Target, avian cystatin A: MVLGNNFSGRPSSEPLHISKKFPATMMTGGLSDPKPATAEVQHLADQVKPQLESRENKTYQTFTAIIYRTQVVAGTNYFIKVQISDEYIHLKIFQALPHENQHPSLTGYQTGKTRDDPLVYF

Starting minibinder, 86 residues: QIRYEDFSEEERKFYREQKNAFEIALEEVGDDELVFKNLKEQYKAKVRETKSPEKVRKMKRAWKLLEKEIKEVIKELKEEEEEELQ

Backbone model:
Amino acid sequence: MVLGNNFSGRPSSEPLHISKKFPATMMTGGLSDPKPATAEVQHLADQVKPQLESRENKTYQTFTAIIYRTQVVAGTNYFIKVQISDEYIHLKIFQALPHENQHPSLTGYQTGKTRDDPLVYF
Amino acid sequence: QIRYEDFSEEERKFYREQKNAFEIALEEVGDDELVFKNLKEQYKAKVRETKSPEKVRKMKRAWKLLEKEIKEVIKELKEEEEEELQ
Repeated sequence: MVLGNNFSGRPSSEPLHISKKFPATMMTGGLSDPKPATAEVQHLADQVKPQLESRENKTYQTFTAIIYRTQVVAGTNYFIKVQISDEYIHLKIFQALPHENQHPSLTGYQTGKTRDDPLVYF
Repeated sequence: QIRYEDFSEEERKFYREQKNAFEIALEEVGDDELVFKNLKEQYKAKVRETKSPEKVRKMKRAWKLLEKEIKEVIKELKEEEEEELQ
């Protein structure tokens, strides 16, 4: 009886234990749904505008917040779509808790965005 | 009667910026009443921060036309929603 296939030389290679997963929701870190900008969000964008202008060596005459998303992080991260012309910039701004009495800081940004580019975690 | 064709370039720019903001926010958020409310509040804040009376006049002319158009859109959306729920 020679039907016993001897392809038994299976090496003991275990799969990587990095099974993960990983649903996209874990990667978003509790990022809120998009919300329409408010006057308060526009003010937040305006407070970091000089930092952005210095880093880009530009002066923006149009700087209109369109939508935003938030993430709670011992304070709040704001992700804001801002219109600067027919182009857009996505801002990431950290706002410390009120009792820390700190100015908001521009912690990241993405230039060259279009109206259709979604606000995503970065 | 306010017409887009009679706008200066500054008025047209402001009109287009506000219209574009409304359209993007409506597409992303979907809540037309909230989007309009927030856009109007941003507009009011921009007016309060603008020192030039001539710039304020231009912003108000552009806004008046756009606001009328947005209200018509919201009204049409409500009528469509009511017909579907009948």

The site comprised a strand of the target (T64 to I67) with neighboring T62 and Y88, the P34 to T38 loop and the helix following it, and a charged loop pair, R115 and D116. The binder engaged it through helices 1 and 2. All structures and effects described here came from computation, and none was measured experimentally. Each mutant was compared with its parent, the best design up to that point.

## Mutant 1: A25G

A25G was expected to reduce affinity greatly. In binder helix 1, A25 had grazed target P36, I66 and I67, and the mutant could not be placed reliably on the target. Glycine probably both removed this small nonpolar contact and loosened the helix.

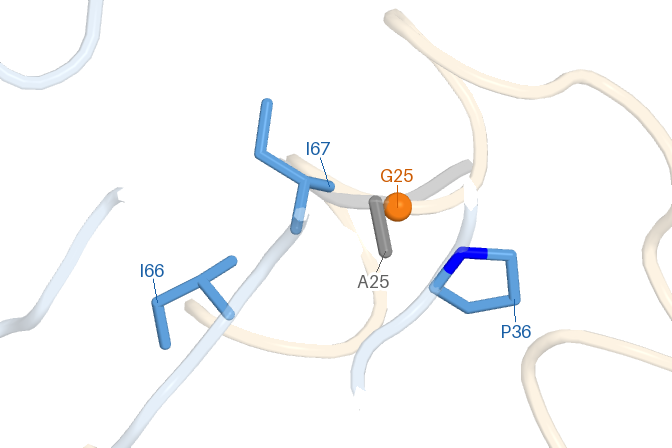
A25G is shown beside target P36, I66 and I67, with the old side chain gray, the new residue orange and target residues blue. Dashes in these pictures mark polar contacts in a single prediction; only those that persist from model to model count as bonds in the text.

## Mutant 2: E17Y and V29Q

With E17Y and V29Q, both in helix 1, computed binding fell steeply. E17 had hydrogen-bonded to and rested against target T62, while V29 lay against target P34, K35 and P36. No dependable binding mode emerged, and the two effects could not be separated.

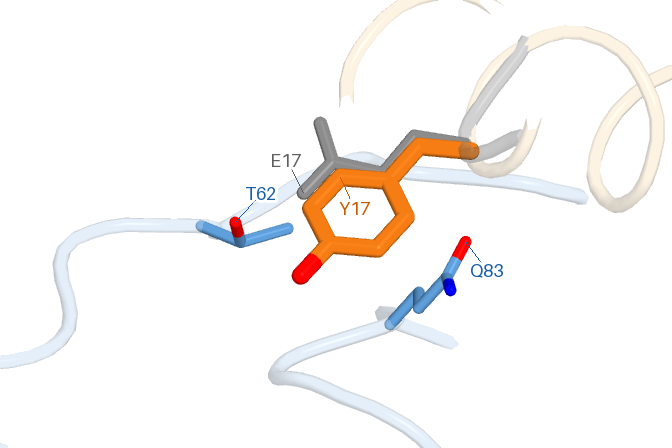
E17Y is shown with target T62 and Q83, the mutant superimposed on the parent's pose.

## Mutant 3: I24W and V29Q

Combining I24W with V29Q made binding far less likely, by the model. I24, in helix 1, had nestled against target I66, Y88 and R115, and the mutant had no well-defined placement. Tryptophan may have been too bulky, although the recurrence of V29Q suggested that polar glutamine suited the target's prolines poorly.

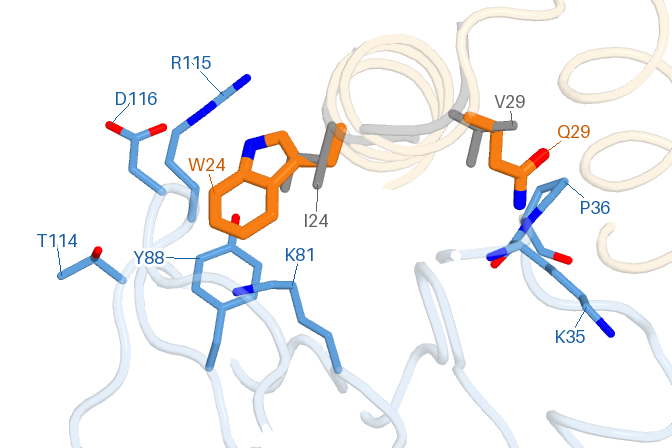
I24W and V29Q, superimposed on the parent's pose, appear with target K35, P36, K81, Y88 and T114 to D116.

## Mutant 4: A21V and N38T

A21V and N38T together were expected to enhance affinity. In helix 1, V21 packed against target I66, which alanine had scarcely reached. In helix 2, threonine gave up asparagine's hydrogen bonds to the backbone of target P36 and A37, and leaned on target P36 and T38. The binder shifted, and its E27 replaced N20 and E23 as the polar partner of target R115. Added nonpolar contact plausibly outweighed the lost bonds, though neither substitution was tested alone. This mutant became the parent.

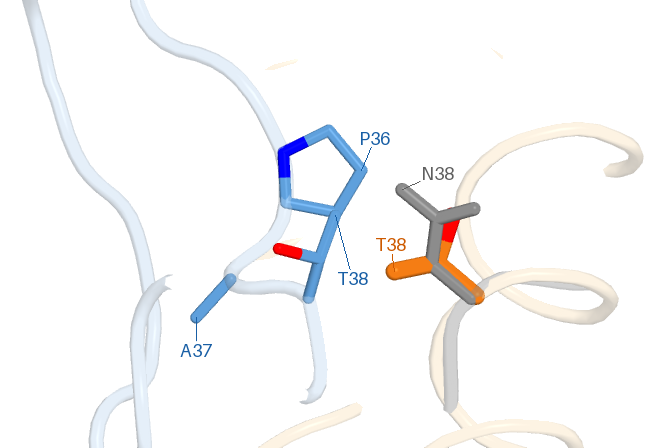
N38T is shown with target P36, A37 and T38, the earlier binder superimposed on the new pose.

## Mutant 5: Q18N

Q18N left computed binding essentially unchanged. Although the binder shifted, neither amide at this helix 1 position engaged the target consistently. The parent was retained.

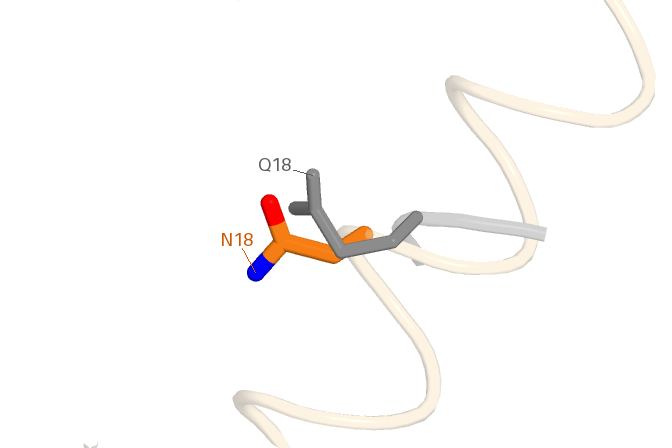
Q18N is shown with no target residue near enough to draw.

## Mutant 6: K13Y and D32Q

K13Y with D32Q had little effect on predicted affinity and was not kept. In helix 1, tyrosine preserved lysine's hydrogen bond to target T62, and E17 gained one to target T64. Position 32, in helix 2, made no lasting contact in either form.

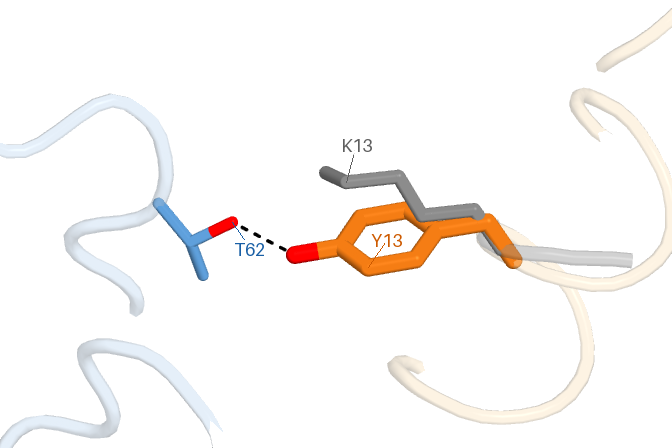
K13Y is shown beside target T62.

## Mutant 7: Y4I and E69V

The mutant carrying Y4I and E69V was about as likely to bind as the parent, by the model, and was set aside. Neither residue at loop position 4 held a steady contact. In helix 3, V69 exchanged glutamate's marginal contact with target L16 for packing against target F7, without evident benefit.

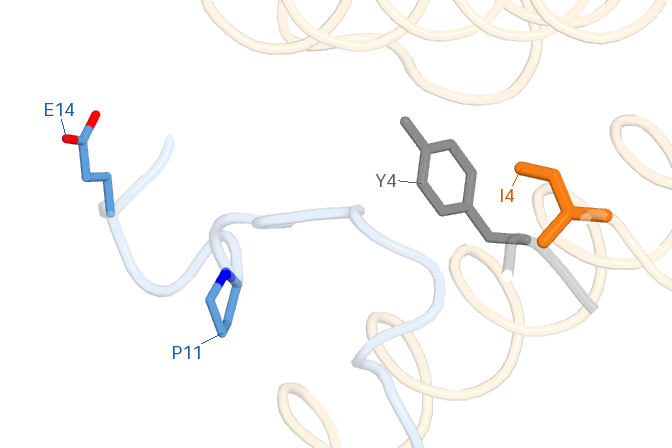
Y4I is shown with target P11 and E14.

## Mutant 8: E23K and E28P

E23K and E28P, both in helix 1, sharply lowered computed binding. E23 had lain against target L16 and H17 and hydrogen-bonded to the H17 backbone, whereas lysine only brushed target R115. P28 still met target I67 but lost glutamate's salt bridge to target K21. The binder moved, also breaking the bridge from its E27 to target R115. Proline may have distorted the helix, and the more positive charge probably suited this basic region poorly.

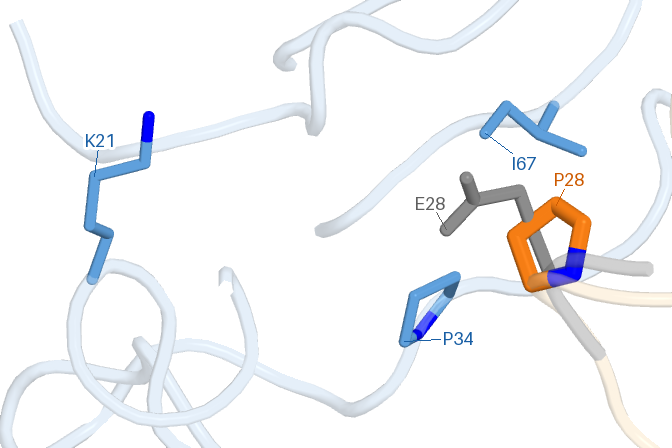
E28P is shown with target K21, P34 and I67.

## Mutant 9: E17V

Computed binding went up with E17V. In place of glutamate's hydrogen bond to target T62, this helix 1 valine packed against both T62 and T64, and binder N20 gained packing against target Q83. Threonine carries a methyl group as well as a hydroxyl, so a compact nonpolar partner probably fitted this patch better. The new parent carried E17V, A21V and N38T.

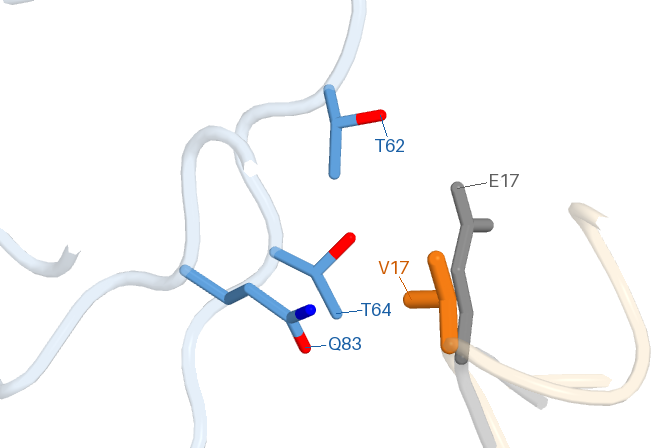
E17V is shown with target T62, T64 and Q83.

## Mutant 10: E49S

E49S was predicted to be neutral for affinity and was not adopted. In this parent, E49 of helix 2 had no stable target partner, and serine found none either.

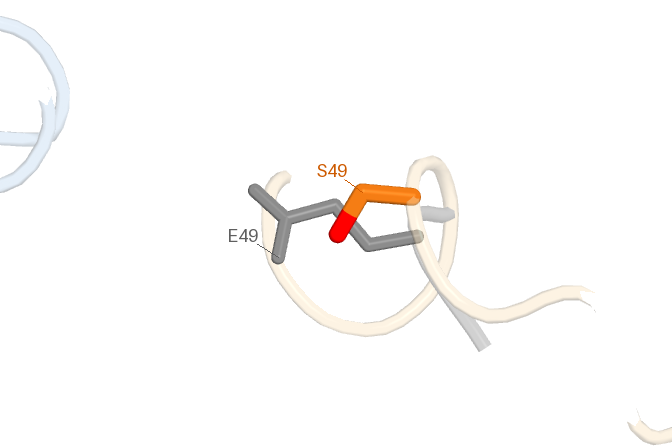
E49S is shown without target residues, none being close enough.

## Mutant 11: E41G and E81A

Computed binding held steady with E41G and E81A, so the parent stood. Neither glutamate had engaged the target persistently. G41, in helix 2, only skimmed target A39, and A81, in helix 3, remained outside the interface.

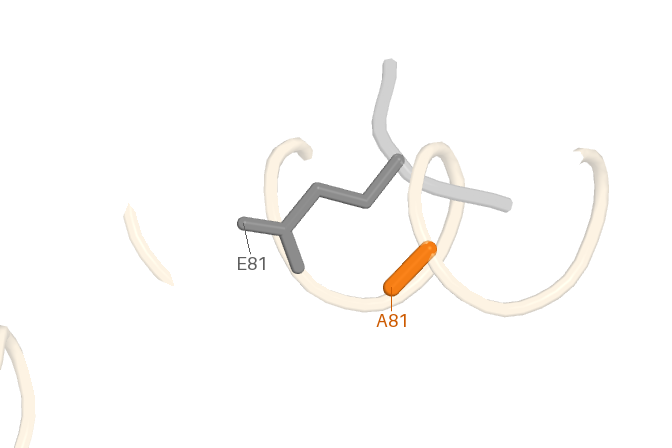
E81A is shown with no target residue in drawing range.

## Mutant 12: A25S and T38K

A25S with T38K was expected to reduce affinity substantially. S25 formed a hydrogen bond to the backbone of target I66, and K38 kept threonine's contacts with target P36 and T38. However, the binder shifted, bringing its E49 near the like-charged target D46 and separating its L26 from target I18 and its Y4 from target P11. Either larger side chain might have displaced the helices.

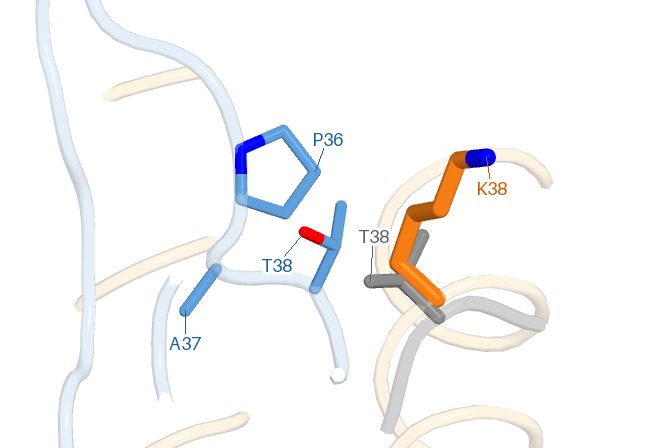
Binder T38K is shown with target P36, A37 and T38.

## Mutant 13: N20H and Q42I

By the model, N20H and Q42I made the design much less likely to bind. N20, in helix 1, had hydrogen-bonded to target Q83 and Y88, and histidine kept only the first bond. In helix 2, isoleucine contacted target A37, T38 and Q42 but could not replace glutamine's bond to the A37 backbone. The binder also shifted, loosening its E27 from target K21. The added packing apparently did not repay these losses.

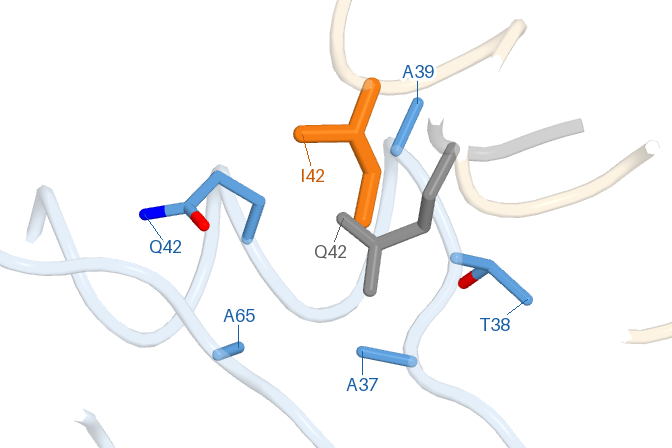
Binder Q42I is shown with target A37, T38, A39, Q42 and A65.

## Mutant 14: E23D

E23D made no appreciable difference to expected affinity and was not retained. Glutamate had rested on target I18, while the shorter aspartate just reached target R115. The binder shifted and shed several contacts, so the contacts alone did not explain the neutral result.

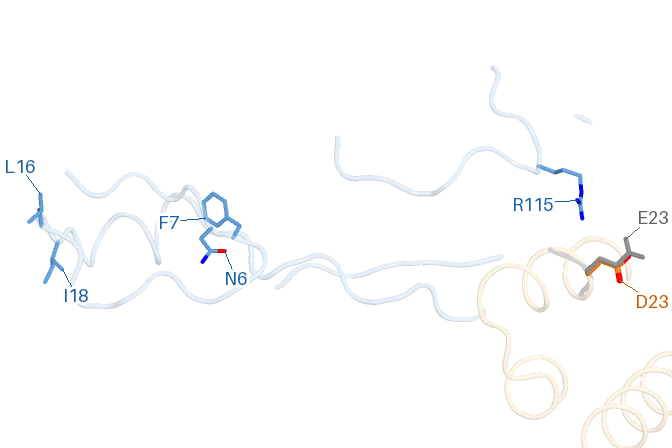
E23D is shown with target N6, F7, L16, I18 and R115.

## Mutant 15: E27K and V35L

Computed binding went down with E27K and V35L. In helix 1, E27 had packed against target S19 and K21, shared a backbone hydrogen bond with K21, and formed a salt bridge to target R115 despite nearby D116. Lysine paired with D116 instead and faced the like charge of R115. In helix 2, L35 contacted target P36 more fully than valine had. The binder shifted, and its E23 took over the bridge to R115, apparently without making up for the contacts lost.

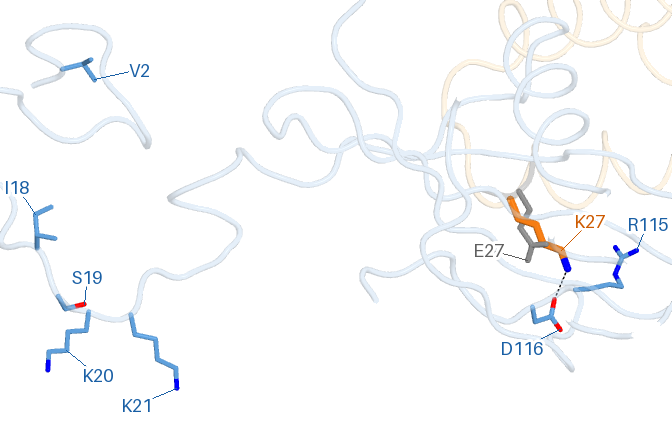
E27K is shown with target V2, I18 to K21, R115 and D116.

## Mutant 16: E5L and E27R

E5L with E27R was expected to reduce affinity. Loop position 5 had no steady partner before or after. R27 formed a salt bridge to target D116 and a hydrogen bond to the backbone of target R115, but sat near that residue's positive charge. The binder moved, and its E28 lost the bridge to target K21. Together with the preceding mutant, this suggested that position 27 preferred an acidic side chain.

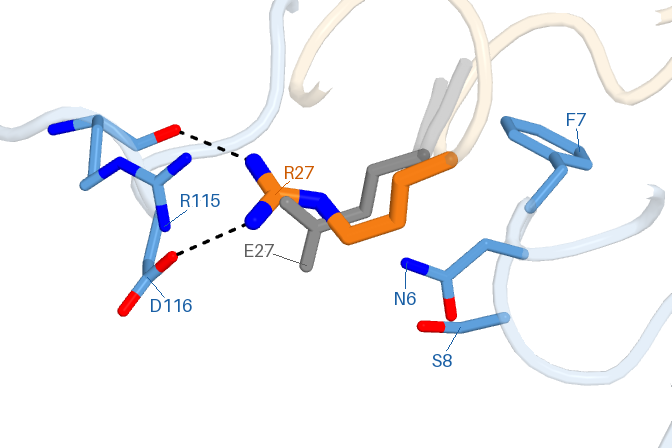
E27R is shown with target N6, F7, S8, R115 and D116, the earlier binder superimposed on the new pose.

## Mutant 17: D32S

With D32S, modelled binding stayed about level, and the parent was kept. Like aspartate and glutamine before it, serine made no sustained target contact, although the binder shifted.

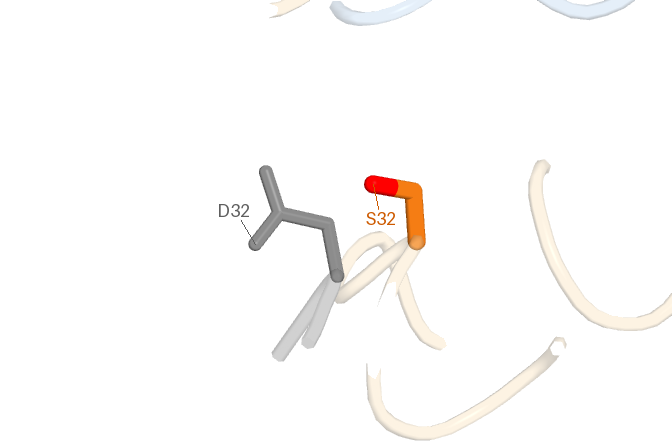
D32S is shown with no target residue close enough to include.

## Mutant 18: E83A

E83A left predicted affinity much as it was and was not carried forward. Neither residue at this helix 3 position held on to the target. The binder repositioned, losing some contacts while its K19, F22 and E23 met target L3.

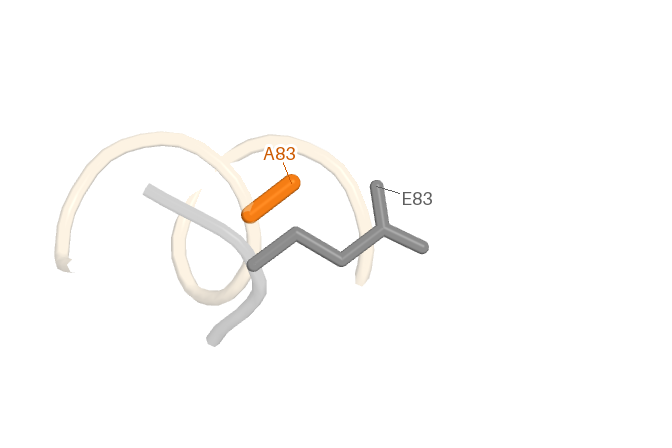
E83A is shown with the earlier binder superimposed on the new pose and no target residue near enough to draw.

## Final design and site preferences

The best design was mutant 9, carrying E17V, A21V and N38T: QIRYEDFSEEERKFYRVQKNVFEIALEEVGDDELVFKTLKEQYKAKVRETKSPEKVRKMKRAWKLLEKEIKEVIKELKEEEEEELQ

Its computed binding was far stronger than that of the starting design, and its interface was predicted with confidence.

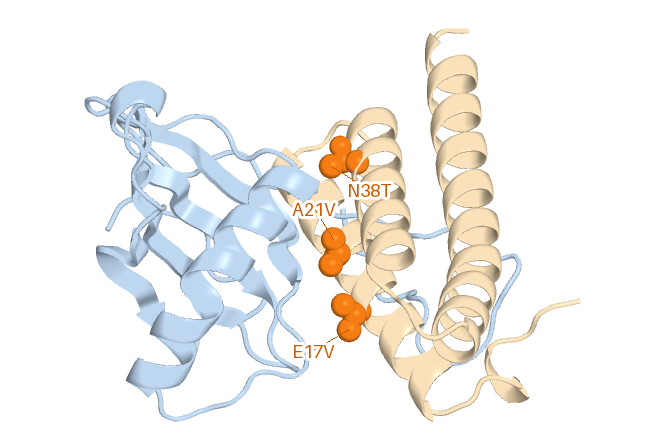
The whole final complex is shown with the target pale blue, the binder pale orange and the side chains changed from the start as orange spheres.

The predictions favored compact nonpolar side chains along binder helix 1: V17 against target T62 and T64, V21 and I24 against target I66, and V29 against target P34 to P36. A small threonine at binder position 38 adjoined the same loop. Of the retained substitutions, only E17V was tested alone. Binder F22, L26, L66 and V73 added packing across target F7, L16 and I18 but were never varied.

Around this core, the model favored amides at binder positions 20 and 42, the first bonding to target Q83 and Y88 and the second to the target A37 backbone. It also favored glutamates at 27 and 28, paired with target R115 and K21, respectively. Substitutions outside the interface gained nothing.

The predictions argued most directly against glycine at binder position 25. On the evidence of double mutants only, they also disfavored a positive charge at 27, glutamine at 29, proline at 28 combined with lysine at 23, and larger side chains at 24, 25 or 38.